Scientist: The target is SdhE, an FAD assembly factor from Alphaproteobacteria: MTDDLEAARKRLSYRAHHRGTKEMDLILGPFADLFLPGYDATKLARFEAVLDQSDADLLSWVTGQSPLGQGADIELLGEVVAFAHKGLAK

The starting binder is a nanobody, numbered sequentially along its chain: DVQLVESGGGLVQPGGSLRLSCAASESISSILLMAWYRQGPGEQRELVAVIYLNGLASYADSVKGRFTISRDNAKNMVYLLMSNLRPEDTAVYYCNRVGGEPWGQGTQVTVSS

Predicted starting complex, target first:
Amino acid sequence: MTDDLEAARKRLSYRAHHRGTKEMDLILGPFADLFLPGYDATKLARFEAVLDQSDADLLSWVTGQSPLGQGADIELLGEVVAFAHKGLAK
Amino acid sequence: DVQLVESGGGLVQPGGSLRLSCAASESISSILLMAWYRQGPGEQRELVAVIYLNGLASYADSVKGRFTISRDNAKNMVYLLMSNLRPEDTAVYYCNRVGGEPWGQGTQVTVSS
């Protein structure tokens, strides 16, 4: 149980820290560090879906240039966007 | 902490409309994301609509096309216009900033089938 879940957390944390854009690494990495330890398998799957979004889309949502993605997990996306603006990474 | 007072709920027939209001005790003009959530009987609280400071809004699939969120930053108010209501919309409705605490008492919406 915990080994498979912990492996998933480590995999998703690595993805969050290694997006390939500096802006998204600095948002998603710290978000994952703070919240993934508390996620169950269902919430990790929701977070994986967020990580599957393009960096261009994620950045447009963080900057408020587009509304949060239709049909996507707007609740979790909104938490990521709010985190980015609160500056909780530091 | 910002205190939030939700109002405007009530009993309505299927297909009806309601306008919910949320009064904040402090300025919301610096809050990027305000949202409406709902909690049905035996369910967890879920987000139904979210609005940026600049007025851009997003909706859960279950309410898209039927609900409209708006905010009046000068009056510290957030609104939810609900149209074409269904029995599934029956819930206690809450407003908050995304990621925020504490929660208000909420306002009950009941759609009789």

Where does it sit?

Colleague: On a patch of helices and an adjoining loop. The binder's CDR2 follows the target from Trp61 to Leu68, while CDR1, CDR3 and framework Leu47 meet the helix spanning the target's Ile74 to His85. All structures and effects here are computed, by comparing predicted complexes, and none is measured.

Scientist: What does G99L do in CDR3?

Colleague: Computed binding goes up. Glycine makes no consistent contact, whereas leucine nestles against the target's Phe35, Glu79, Ala82 and Phe83, and its backbone hydrogen-bonds to the target's Lys86. Covering that largely hydrophobic patch probably explains the gain. This becomes the working design.

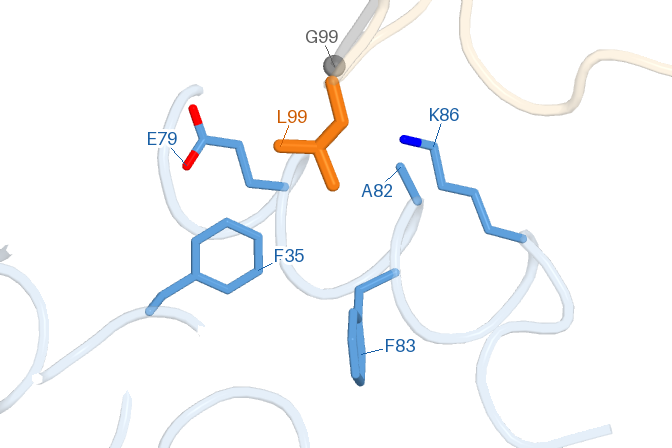
G99L, with the old residue gray, the new one orange, and the target's Phe35, Glu79, Ala82, Phe83 and Lys86 blue. Throughout, dashed lines are the polar contacts of just the one model drawn; the text goes by what most predictions agree on, which may be fewer bonds.

Scientist: And Y59M/L99F?

Colleague: That candidate scores far below the working design, with no reliable placement on the target. Tyr59 in CDR2 only grazes the target's Ile74, so suspicion falls on phenylalanine being too bulky for Leu99's niche, though the mutations aren't separated.

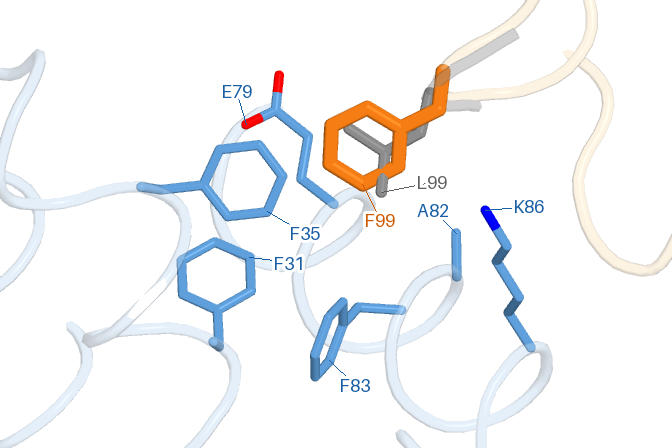
L99F near the target's Phe31, Phe35, Ala82 and Phe83.

Scientist: What about Y59V?

Colleague: It is predicted to be neutral. Valine brushes the target's Ile74 as lightly as tyrosine does, suggesting the ring adds little. The working design keeps Tyr59.

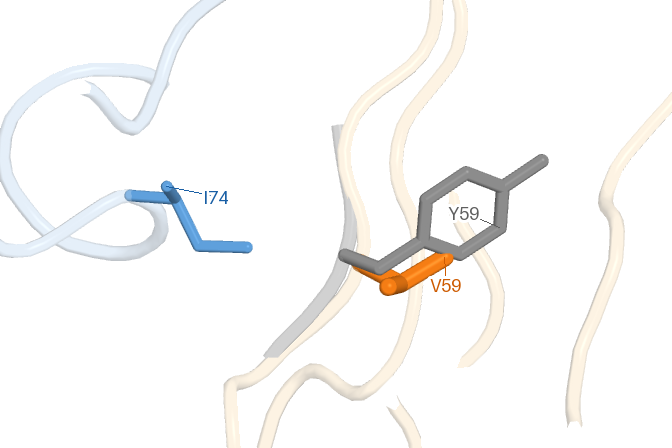
Y59V beside the target's Ile74.

Scientist: How does S58R fare in CDR2?

Colleague: The modelled interaction gets much weaker, and the docking becomes uncertain. Ser58 hydrogen-bonds to the backbone of the target's Leu68 and rests against Leu68 and Ile74. Long, charged arginine probably cannot fit where that small hydroxyl does.

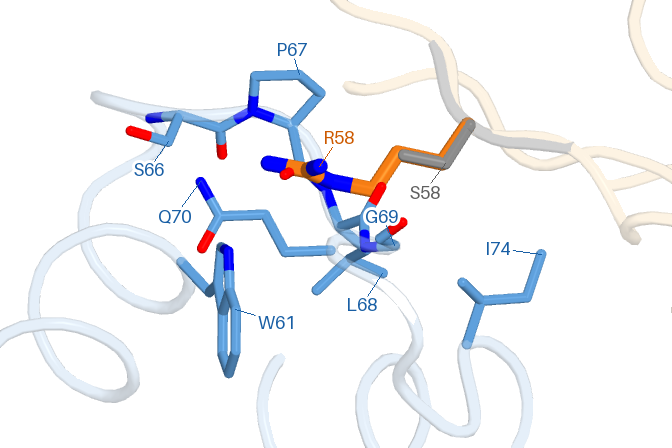
S58R overlaid on the earlier pose, near the target's Pro67, Leu68 and Ile74.

Scientist: Suppose we take Y52F/S58N.

Colleague: Computed binding goes down sharply, leaving no trustworthy pose. Tyr52 in CDR2 hydrogen-bonds to the backbone of the target's Trp61 and lies against its Gly64, Pro67 and Leu68. Phenylalanine lacks the hydroxyl for that bond, while asparagine may disturb Ser58's. Either could be responsible.

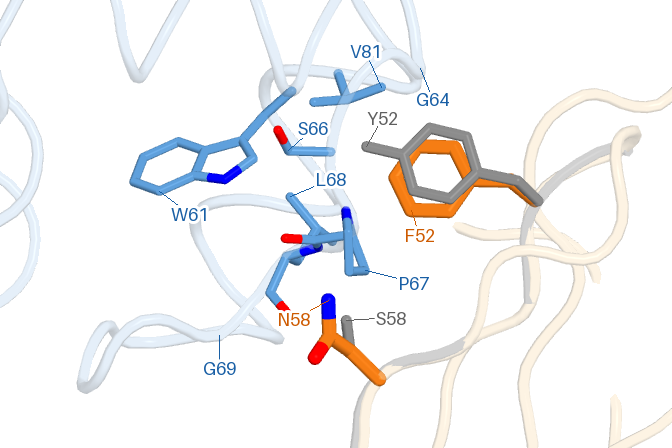
Y52F/S58N overlaid on the earlier pose, near the target's Trp61, Gly64, Pro67 and Leu68.

Scientist: What happens with L33Y/Y52L?

Colleague: The pair is predicted to be strongly deleterious, and no convincing complex emerges. Leu33 in CDR1 sits against the target's Gly78 and Val81, where tyrosine might crowd the helix. Leucine at binder position 52 gives up both ring and hydroxyl. The blame can't be divided.

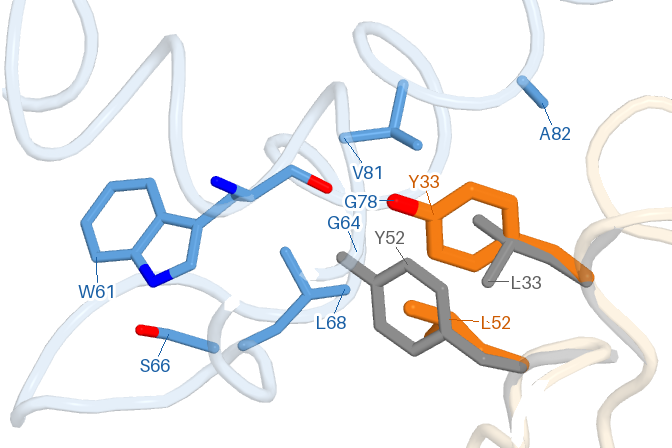
L33Y/Y52L overlaid on the earlier pose, near the target's Trp61, Leu68, Gly78 and Val81.

Scientist: And L32N in CDR1?

Colleague: It scores far below the working design and has no dependable pose. Leu32 leans on the target's His85. Asparagine is similar in size but polar, so this spot seems to need a nonpolar surface against the histidine ring.

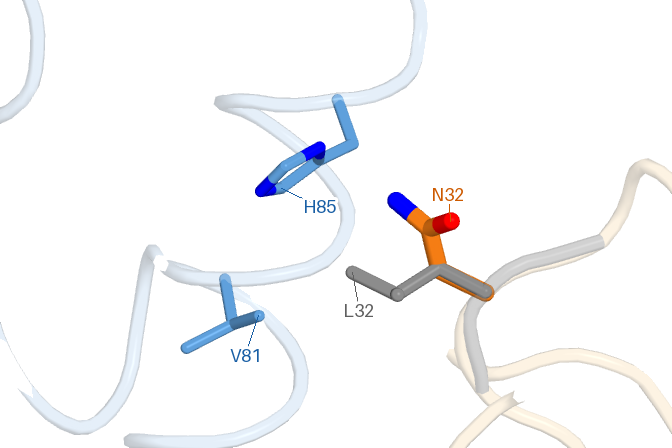
L32N overlaid on the earlier pose, beside the target's Val81 and His85.

Scientist: Does N54S in CDR2 change anything?

Colleague: Computed binding stays about level. Asn54 hydrogen-bonds to the backbone of the target's Gly64, and the shorter serine makes no lasting contact. That bond appears dispensable, perhaps because water can replace it. Asn54 stays.

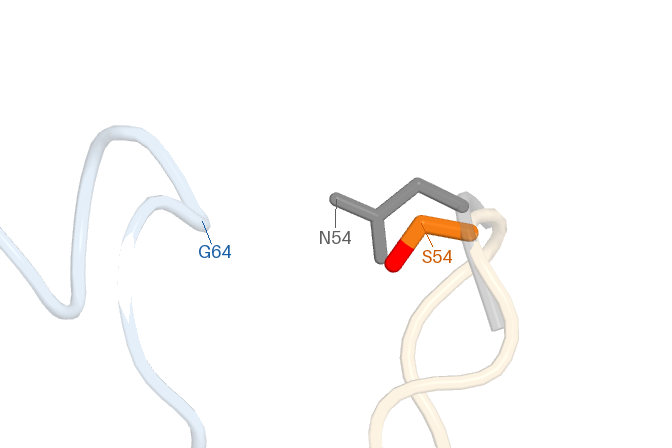
N54S beside the target's Gly64.

Scientist: What comes of A57L/L99H?

Colleague: The modelled interaction gets far weaker, with the binder's position unresolved. Ala57 in CDR2 just skims the target's Pro67, and leucine adds bulk there. Histidine puts a polar ring where Leu99 meets the target's Phe35 and Phe83. Both are plausible causes.

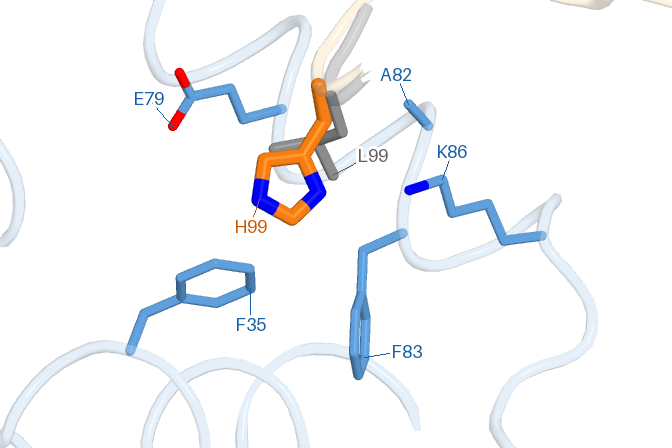
L99H overlaid on the earlier pose, near the target's Phe35, Ala82 and Phe83.

Scientist: How about V50Y/L99A?

Colleague: Computed binding goes down steeply, and the pose is no longer credible. Alanine would give up most of Leu99's packing. Yet the starting design docks with glycine there, so tyrosine may also matter, crowding the spot where the binder's Val50 lightly meets the target's Leu68.

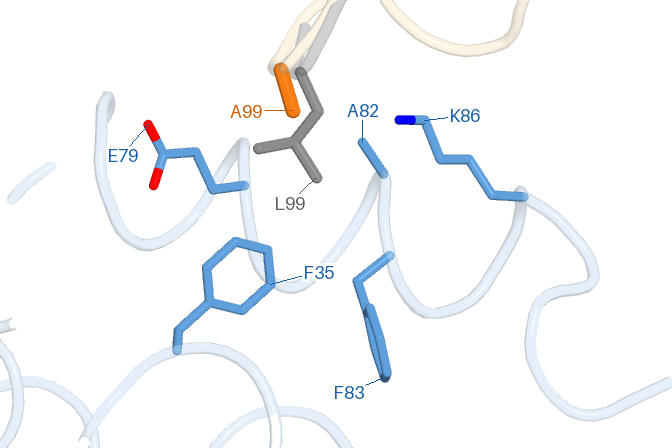
L99A overlaid on the earlier pose, near the target's Phe35, Ala82 and Phe83.

Scientist: What is the effect of L56N in CDR2?

Colleague: It scores about even with the working design. Leu56 lies against the target's Ser66 and Pro67, while asparagine keeps only the proline contact. The position seems to tolerate a polar group, but without a gain, Leu56 remains.

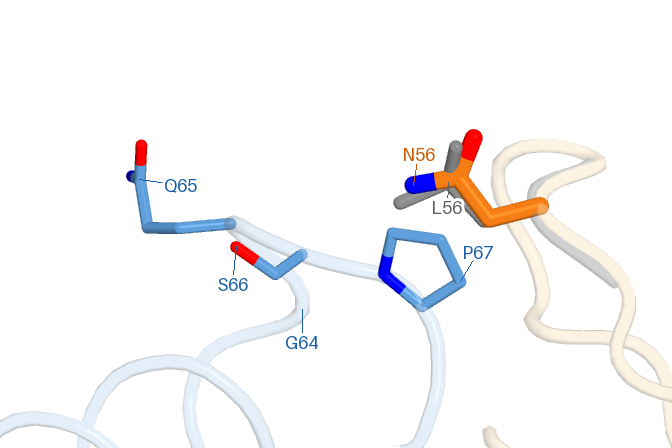
L56N beside the target's Ser66 and Pro67.

Scientist: And L99V?

Colleague: It is predicted to be highly deleterious, with no reliable docking. Valine is hydrophobic but shorter than leucine, and may not reach the target's Phe35 and Phe83. Since even glycine allows a pose, lost reach seems an incomplete explanation. Branching next to the backbone might also distort CDR3.

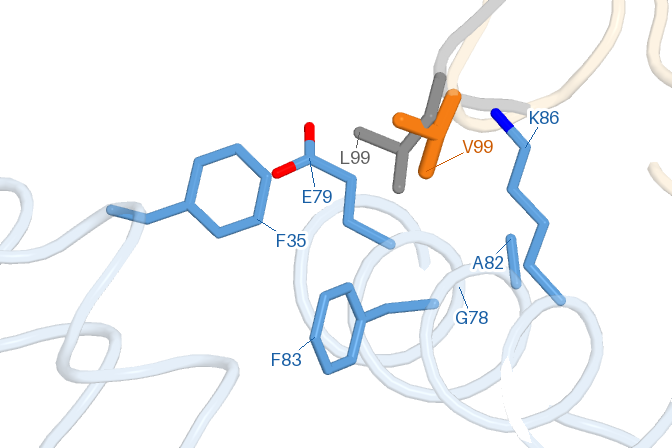
L99V near the target's Phe35, Glu79, Ala82 and Phe83.

Scientist: Where does L33I/L99G land?

Colleague: It scores far below the working design and lacks a believable pose. Restoring glycine removes Leu99's side-chain contacts, but this candidate differs from the starting design, which does dock, only by L33I. So isoleucine probably fits the target's Gly78 and Val81 less well than leucine.

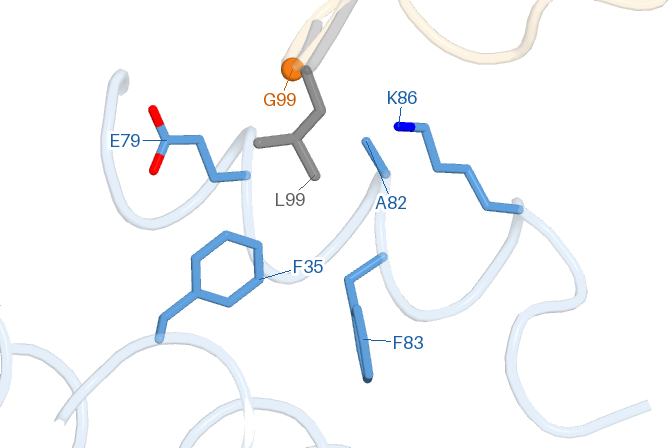
L99G overlaid on the earlier pose, near the target's Phe35, Ala82 and Phe83.

Scientist: What does S58N do alone?

Colleague: The modelled interaction gets much weaker, and the placement is uncertain. Asparagine can hydrogen-bond, but is probably too large to copy serine's approach to the backbone of the target's Leu68. This mutation suffices to explain the Y52F/S58N result, leaving Y52F's own effect unknown.

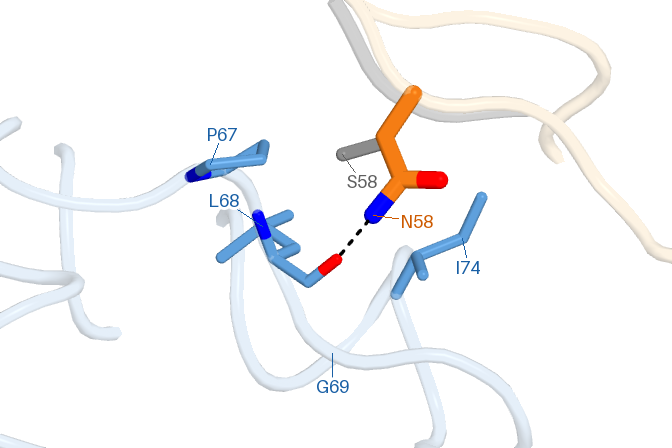
S58N near the target's Pro67, Leu68, Gly69 and Ile74.

Scientist: And A57R/S58D?

Colleague: Computed binding goes down a long way, without a dependable complex. Aspartate would bring a negative charge beside the target's hydrophobic Leu68 and Ile74, and cannot donate a hydrogen bond as serine can. That fits the other Ser58 replacements, though arginine near the target's Pro67 may contribute.

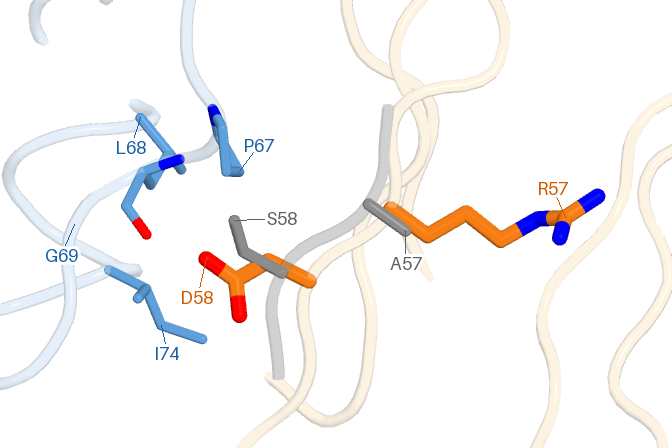
A57R/S58D near the target's Pro67, Leu68, Gly69 and Ile74.

Scientist: What about Y52I?

Colleague: That mutation is predicted to be strongly deleterious, and no clear binding mode survives. Isoleucine offers neither tyrosine's bond to the target's Trp61 backbone nor its broad face against the loop. Hydrophobicity alone appears insufficient here.

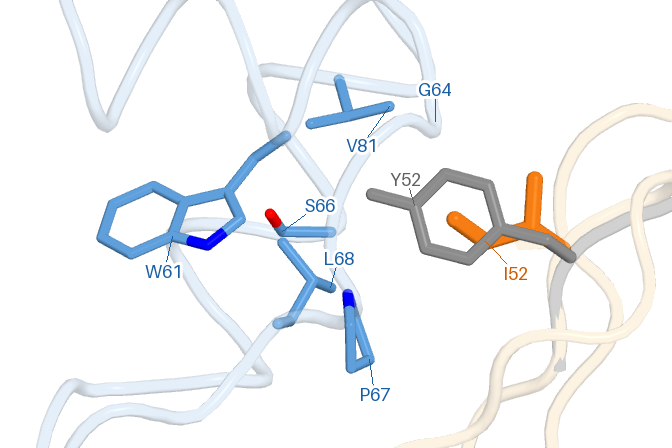
Y52I overlaid on the earlier pose, near the target's Trp61, Gly64, Pro67 and Leu68.

Scientist: How does L32I compare?

Colleague: It scores above the working design and takes its place. Isoleucine rests on the target's His85 just as leucine does, keeping the nonpolar character that asparagine lacks. Meanwhile, the binder's Leu99 loses its backbone bond to the target's Lys86. The contacts don't explain the gain.

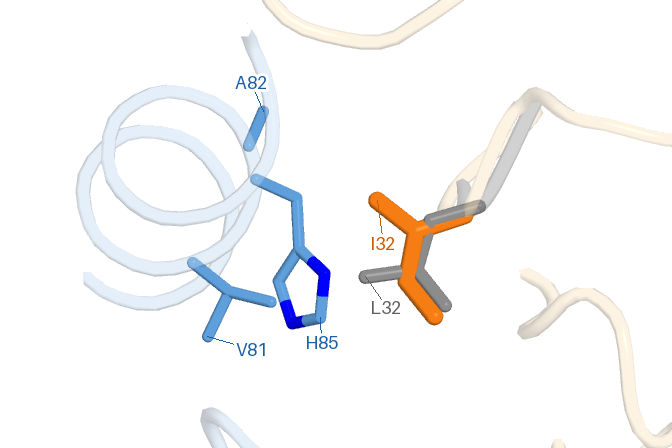
L32I beside the target's Val81, Ala82 and His85.

Scientist: And I32Y/E101D?

Colleague: The modelled interaction gets stronger, so both mutations are carried forward. Tyr32 keeps the contact with the target's His85, adds its Val81, and hydrogen-bonds to the backbone of its Val62, Thr63 and Gly64. The ring thus supplies nonpolar surface while the hydroxyl reaches across toward the loop. The binder's Tyr52 also gains packing against the target's Trp61 and a bond to its Ser66 backbone. Neither glutamate nor aspartate at CDR3 position 101 makes a persistent contact, so tyrosine is the likelier cause, although it isn't isolated.

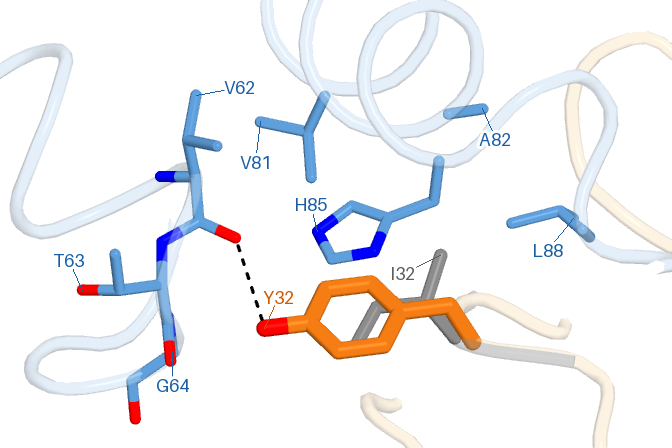
I32Y near the target's Val62, Thr63, Gly64, Val81 and His85.

Scientist: Which design comes out best overall?

Colleague: That one, carrying L32Y/G99L/E101D relative to the start. It scores far above the starting design, although the predicted interface is only moderately confident and real binding is unknown.

Its sequence is: DVQLVESGGGLVQPGGSLRLSCAASESISSIYLMAWYRQGPGEQRELVAVIYLNGLASYADSVKGRFTISRDNAKNMVYLLMSNLRPEDTAVYYCNRVLGDPWGQGTQVTVSS

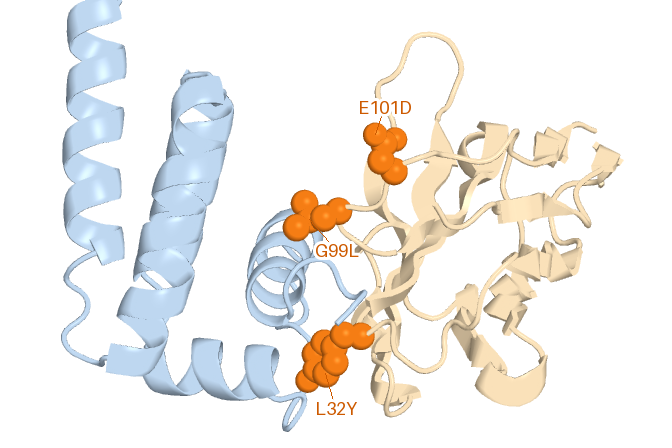
The final complex, with the target pale blue, the binder pale orange, and side chains that differ from the start as orange spheres.

Scientist: So what does this target want from a binder?

Colleague: The predictions favor closely fitted hydrophobic side chains along its helix, with hydroxyls reaching the backbone in and around its loop. At binder position 99, that means leucine against the target's Phe35, Ala82 and Phe83. Position 32 wants nonpolar surface against the target's His85, and the best design uses tyrosine, which also reaches the backbone from Val62 to Gly64. The binder's Leu33 appears best kept, while its Leu47 and Val98 add helix contacts but are never varied.

In CDR2, the predictions favor Tyr52 for its ring and hydroxyl, and small Ser58 against the target's Leu68. Binder positions 54, 56 and 59 each tolerate the one replacement examined alone. The things to avoid are larger or charged residues at 58, an aliphatic replacement at 52, asparagine at 32, valine at 99 and probably isoleucine at 33. Even a conservative swap can cost this interface its predicted pose.